The target was the UPF0102 protein HMPREF1628_08040 from Actinomycetaceae, or possibly one domain of it. Its site combined a helix bearing both acidic and hydrophobic side chains with the edge of a neighbouring strand.

Target sequence: MARTHRLGQVGEDLVAEYLTGLGWQILDRNYRRRGVELDIVARDPKRGIVFVEVKTRSARGAATAWESITEQKMRFLRRGAAVWLSEHERSGSVCMDAVVVKVRGSLADIEQRKGVL

Starting binder, a nanobody: DVQLVESGGGLVQAGGSLRLSCAASGFTISTKDDYWGRQAPGKGREWVSGILRNRQIIAYASSVKGRFTISRDNAKNTLYLQMNNLKPEDTALYYCAKVDISGGRRLSYWGQGTQVTVSS

Nothing was measured, so every structure and every effect on binding here was a computed prediction. Numbering ran sequentially along each chain rather than by an antibody scheme.

At the start, the binder's Ile58 and Tyr60 made backbone hydrogen bonds along the target's Ser106, Ala108 and Ile110, while its Trp47 and Leu52 rested against the helix. Each variant was built on, and compared with, the best design so far, the incumbent.

The first variant changed aspartate 33 to tyrosine in CDR1, where the aspartate lay near the target's similarly charged Glu17. With this change, the binder was predicted to grip the target far better, and it became the incumbent. The ring lay against Glu17, probably replacing repulsion with useful packing.

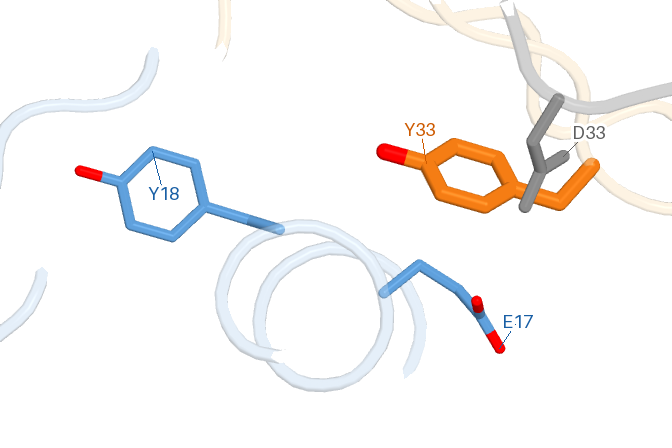
Aspartate 33 (gray) to tyrosine (orange), with the target's Glu17 and Tyr18 in blue. Only one of the repeated predictions is pictured each time, with dashes for its possible hydrogen bonds; the discussion ignores those that don't recur across predictions.

Tyrosine 35 to asparagine in CDR1 came with arginine 55 to lysine in CDR2. The tyrosine had covered the target's Gly21, while the arginine had touched its Val10 and formed a salt bridge with its Asp13. The modelled result was a loss of binding. Both replacements only grazed those partners, and neither could be blamed alone.

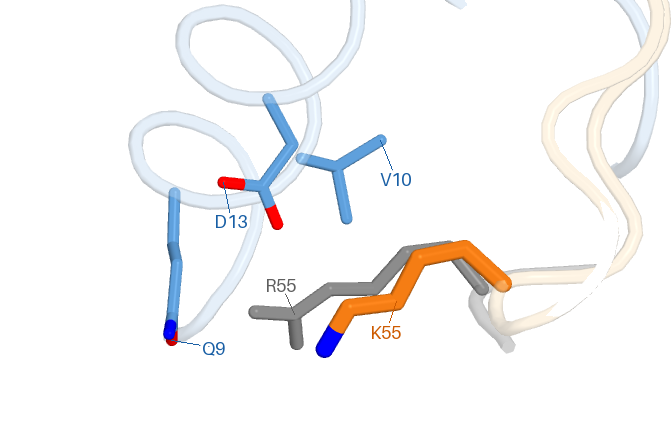
Arginine 55 to lysine, with the target's Gln9, Val10 and Asp13.

Arginine 106 to leucine replaced a CDR3 residue that paired with the target's Glu17 and hydrogen-bonded to its Thr20. The change was expected to weaken binding greatly. No reliable bound arrangement emerged, but a shorter, branched side chain may have lacked the necessary reach.

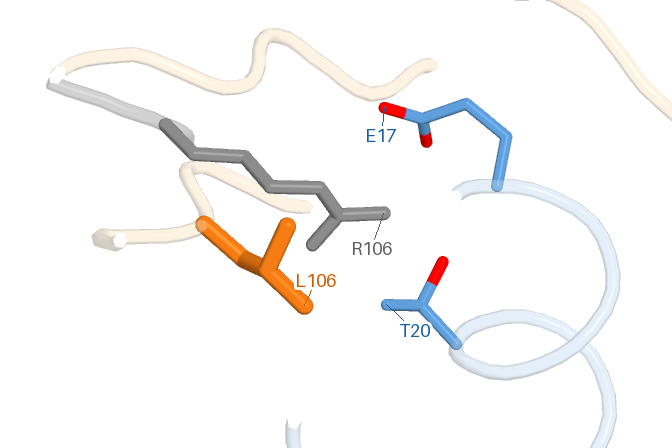
Arginine 106 to leucine, overlaid on the incumbent's pose, with the target's Glu17 and Thr20.

Leucine 52 to glycine in CDR2 accompanied isoleucine 101 to valine in CDR3. The leucine had rested on the target's Asp13 and Leu14, whereas the isoleucine only brushed its Glu17. The pair severely compromised predicted affinity, and the binder could not be placed with confidence. Lost leucine packing was a plausible cause, though this variant did not isolate it.

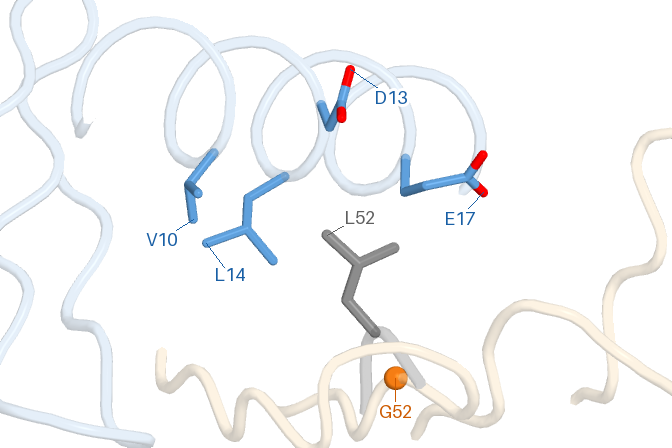
Leucine 52 to glycine, with the target's Val10, Asp13, Leu14 and Glu17.

Glycine 50 to serine added a side chain at a CDR2 position with no consistent target contact. As a predicted binder, this variant ranked far below the incumbent. The serine found no steady partner either, and the binder lost interactions elsewhere, including Arg55's salt bridge and Tyr60's backbone bond to the target's Ala108. In this setting, it seemed to disturb the fit without compensation.

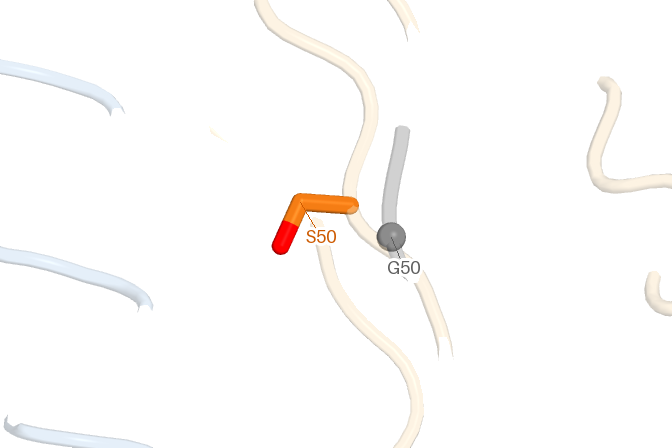
The binder's glycine 50 to serine change in close-up.

Isoleucine 101 to glutamine altered the CDR3 residue that brushed the target's Glu17. The binder was predicted to grip about as well as before, and the change was not kept. Glutamine made no lasting contact, suggesting that this position contributed little.

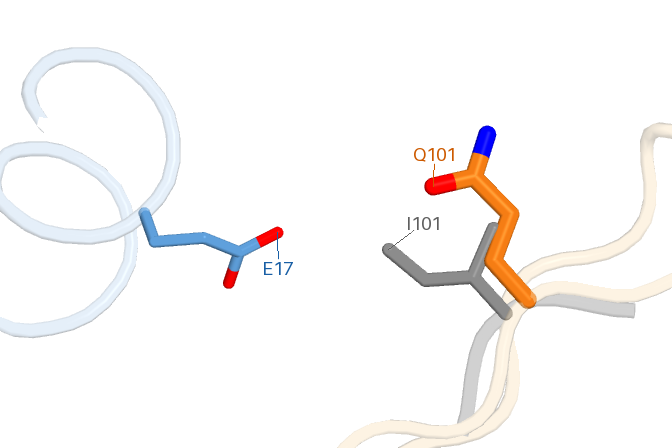
Isoleucine 101 to glutamine, with the target's Glu17.

Arginine 106 to serine revisited the binder's link to the target's Glu17 and Thr20. The computed result was a large loss of binding. There was no dependable pose to inspect, although serine, like leucine, may have been too short.

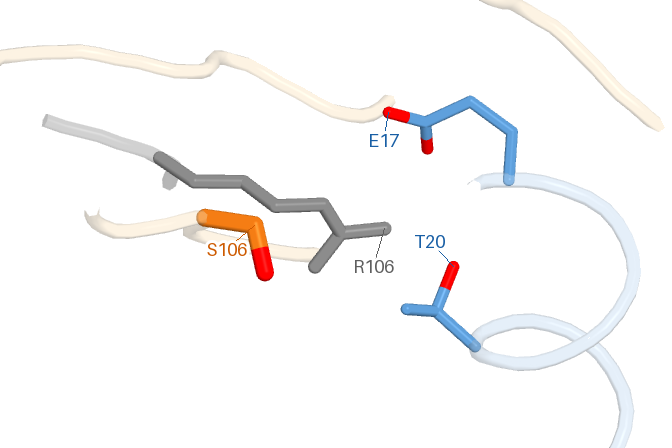
Arginine 106 to serine, overlaid on the incumbent's pose, with the target's Glu17 and Thr20.

The next variant combined tyrosine 33 to aspartate with glycine 50 to serine. The tyrosine had lain against the target's Glu17, and the glycine had no regular partner. The pair was expected to improve binding, and this variant became the incumbent. The binder's Ser50 now hydrogen-bonded to Glu17, and its Tyr35 and Leu52 closed against the same glutamate, although the restored Asp33 sat near that acid and the target's Asp13.

This design differed from the start only by Ser50, so the serine was favored alongside Asp33 despite faring badly alongside Tyr33. Perhaps tyrosine and serine offered incompatible ways of engaging Glu17.

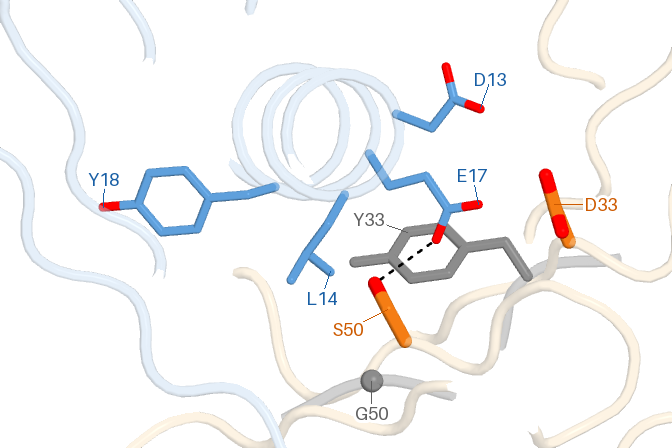
Tyrosine 33 to aspartate and glycine 50 to serine, with the target's Asp13, Leu14, Glu17 and Tyr18.

Aspartate 34 to histidine changed a CDR1 residue that scarcely reached the target's Glu17. It sharply reduced predicted affinity. A backbone hydrogen bond to Glu17 appeared, but the binder's Leu52 and Arg53 lost packing against the helix, which probably outweighed the new bond.

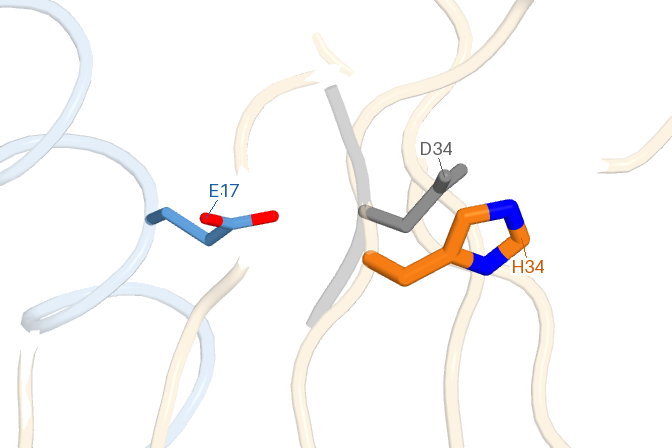
Aspartate 34 to histidine, with the target's Glu17.

Isoleucine 51 to leucine reshaped a CDR2 side chain without a stable target contact. In predicted binding, the variant fell far below the incumbent. Leucine also stayed clear, yet the binder's Trp47 lost the target's Gly21, and Leu52 lost the target's Asp13. Isoleucine may have supported these neighbours from behind.

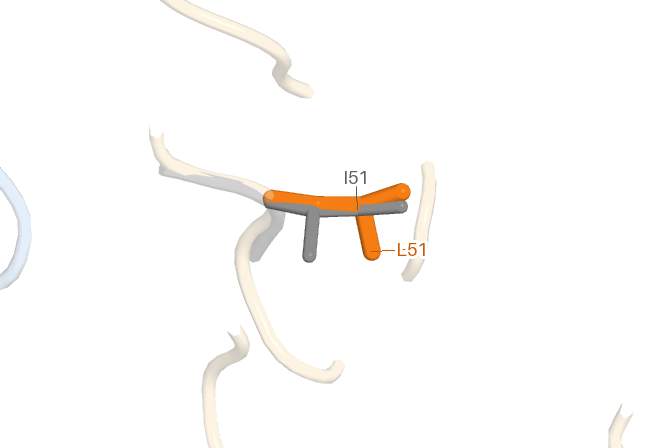
The binder's isoleucine 51 to leucine change in close-up.

Arginine 53 to glycine removed a CDR2 side chain that lay on the target's Val10 and formed a salt bridge with its Asp13. The binder's modelled grip was far worse. Glycine kept neither interaction, a likely explanation, and may also have loosened the loop.

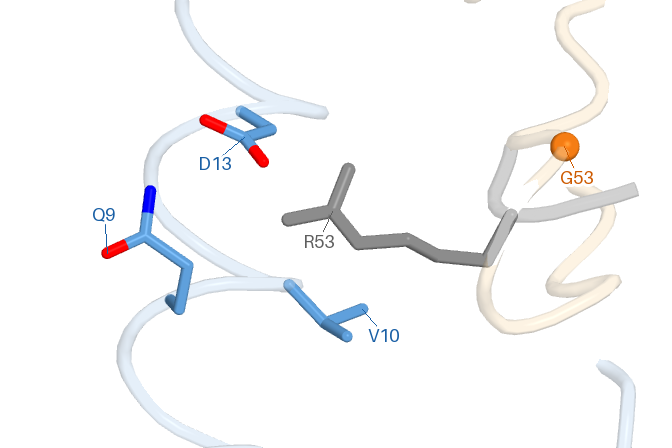
Arginine 53 to glycine, with the target's Gln9, Val10 and Asp13.

Arginine 53 to tryptophan put an aromatic ring in place of the same link to the target's Val10 and Asp13. The predicted result was a loss of binding, milder than with glycine. Tryptophan never settled against the target, so bulk apparently could not replace arginine's flexible reach and charge.

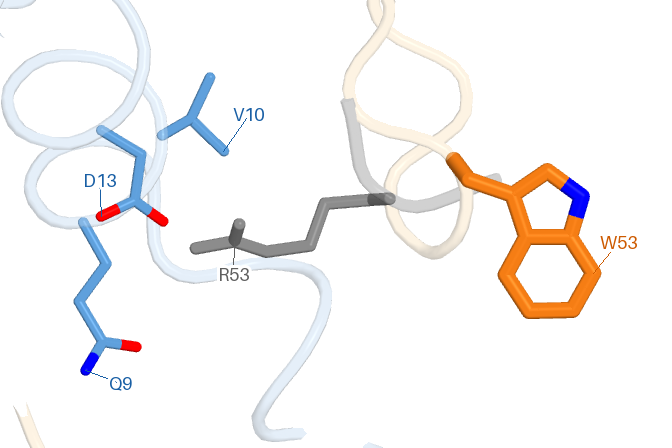
Arginine 53 to tryptophan, with the target's Gln9, Val10 and Asp13.

Leucine 52 to asparagine changed a CDR2 residue that by then spanned the target's Val10, Asp13, Leu14 and Glu17. It was expected to weaken binding greatly. Asparagine only skimmed Val10, and the binder's adjacent Arg53 lost its packing and salt bridge. This patch seemed to need hydrophobic bulk, which neither asparagine nor glycine supplied.

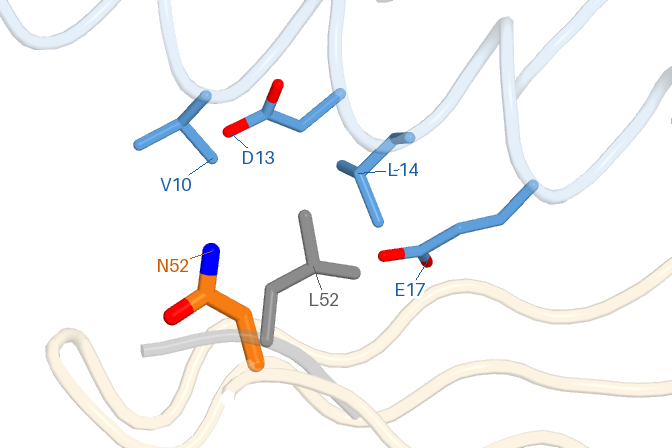
Leucine 52 to asparagine, with the target's Val10, Asp13, Leu14 and Glu17.

Arginine 106 to methionine came next. In this incumbent, the arginine formed salt bridges with the target's Asp13 and Glu17 but also lay near its positively charged Arg29. The change left predicted affinity about the same and was not adopted. Methionine settled against the target's Ala16, Thr20 and Ile26, so new packing and relief from repulsion may have offset the lost bridges. A long, flexible chain appeared to matter more than charge, although leucine and serine had been tried on a different incumbent.

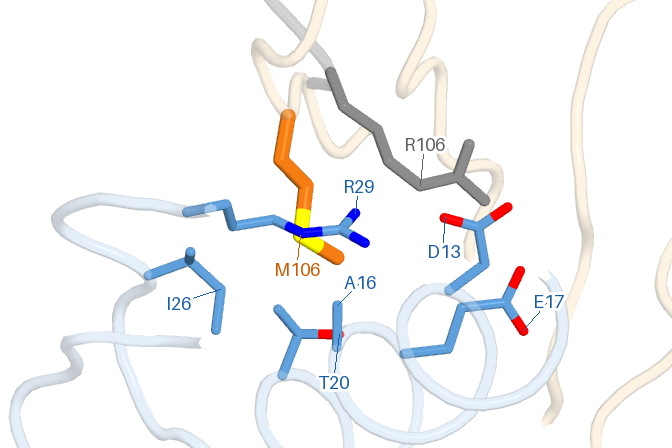
Arginine 106 to methionine, with the target's Asp13, Ala16, Glu17, Thr20, Ile26 and Arg29.

Serine 50 to tyrosine enlarged the CDR2 residue that hydrogen-bonded to the target's Glu17. The variant ranked far below the incumbent in computed binding. No trustworthy complex emerged, possibly because the ring could not fit where serine had.

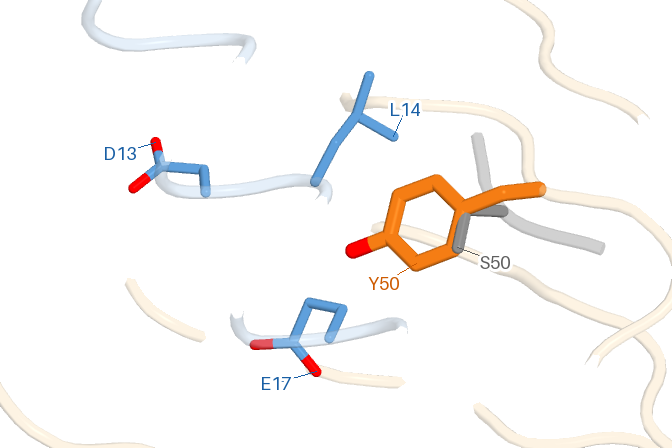
Serine 50 to tyrosine, with the target's Asp13, Leu14 and Glu17.

Arginine 55 to glycine removed a CDR2 side chain that now only grazed the target's Ser106. The binder was predicted to grip better, and it became the incumbent. Glycine made the same faint contact, so the contacts did not explain the gain. The loop may have turned more easily with glycine.

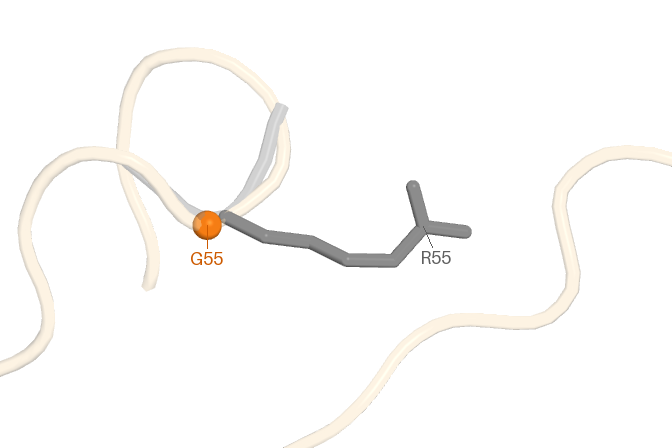
The binder's arginine 55 to glycine change in close-up.

Glutamine 56 to glycine altered the next CDR2 residue, which also brushed the target's Ser106. The modelled result was a loss of binding. Glycine lightly touched the target's Gly105 and Ser106, while the binder's Leu52 came away from the target's Glu17. Consecutive glycines may have left the loop too mobile.

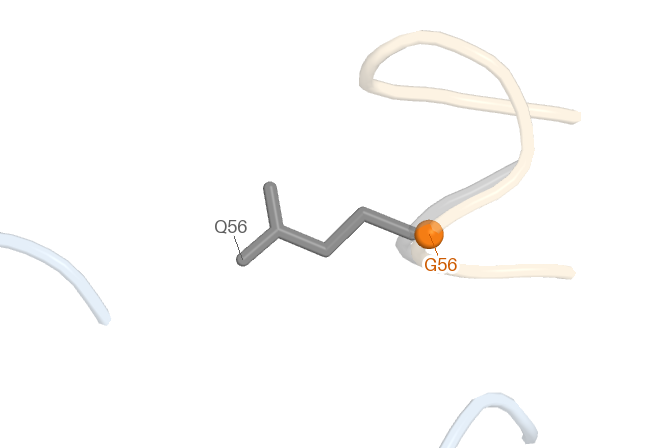
The binder's glutamine 56 to glycine change in close-up.

The best design overall carried glycine 50 to serine and arginine 55 to glycine. It was predicted to bind far better than the start, with a confidently modelled interface.

Final sequence: DVQLVESGGGLVQAGGSLRLSCAASGFTISTKDDYWGRQAPGKGREWVSSILRNGQIIAYASSVKGRFTISRDNAKNTLYLQMNNLKPEDTALYYCAKVDISGGRRLSYWGQGTQVTVSS

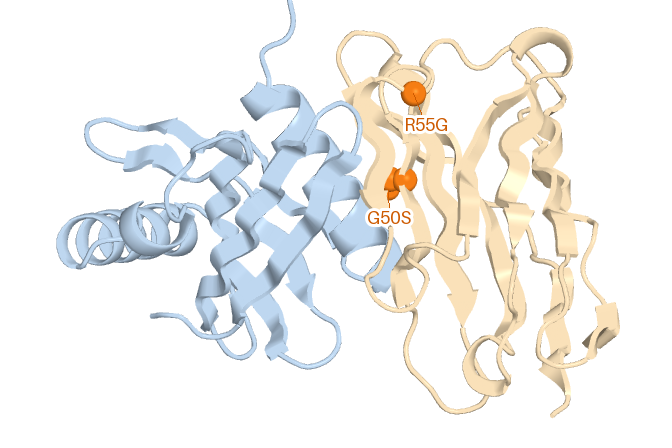
The final complex, with the target pale blue, the binder pale orange and the side chains that differ from the start as orange spheres.

The predictions favored a binder that held both helix and strand. Against the target's helix from Val10 to Glu17, they preferred a small hydrogen-bonding serine at binder position 50, in company with Asp33, a hydrophobic leucine at 52, and an arginine at 53 to pair with the target's Asp13. Binder position 106 suited a long, flexible arginine or methionine. The binder's aromatic Tyr35 and Trp47 covered the rest of the helix, its Ile58 backbone joined the strand edge, and its Lys65 paired with the target's Asp109, though none of these was varied alone.

The predictions disfavored combining Tyr33 with Ser50 in the binder, a bulky ring at 50 or 53, histidine at 34, and small side chains at 52, 53 or 106. Glycine was favored at 55 but not at 56, and Ile51 was best left alone even though it made no steady contact with the target.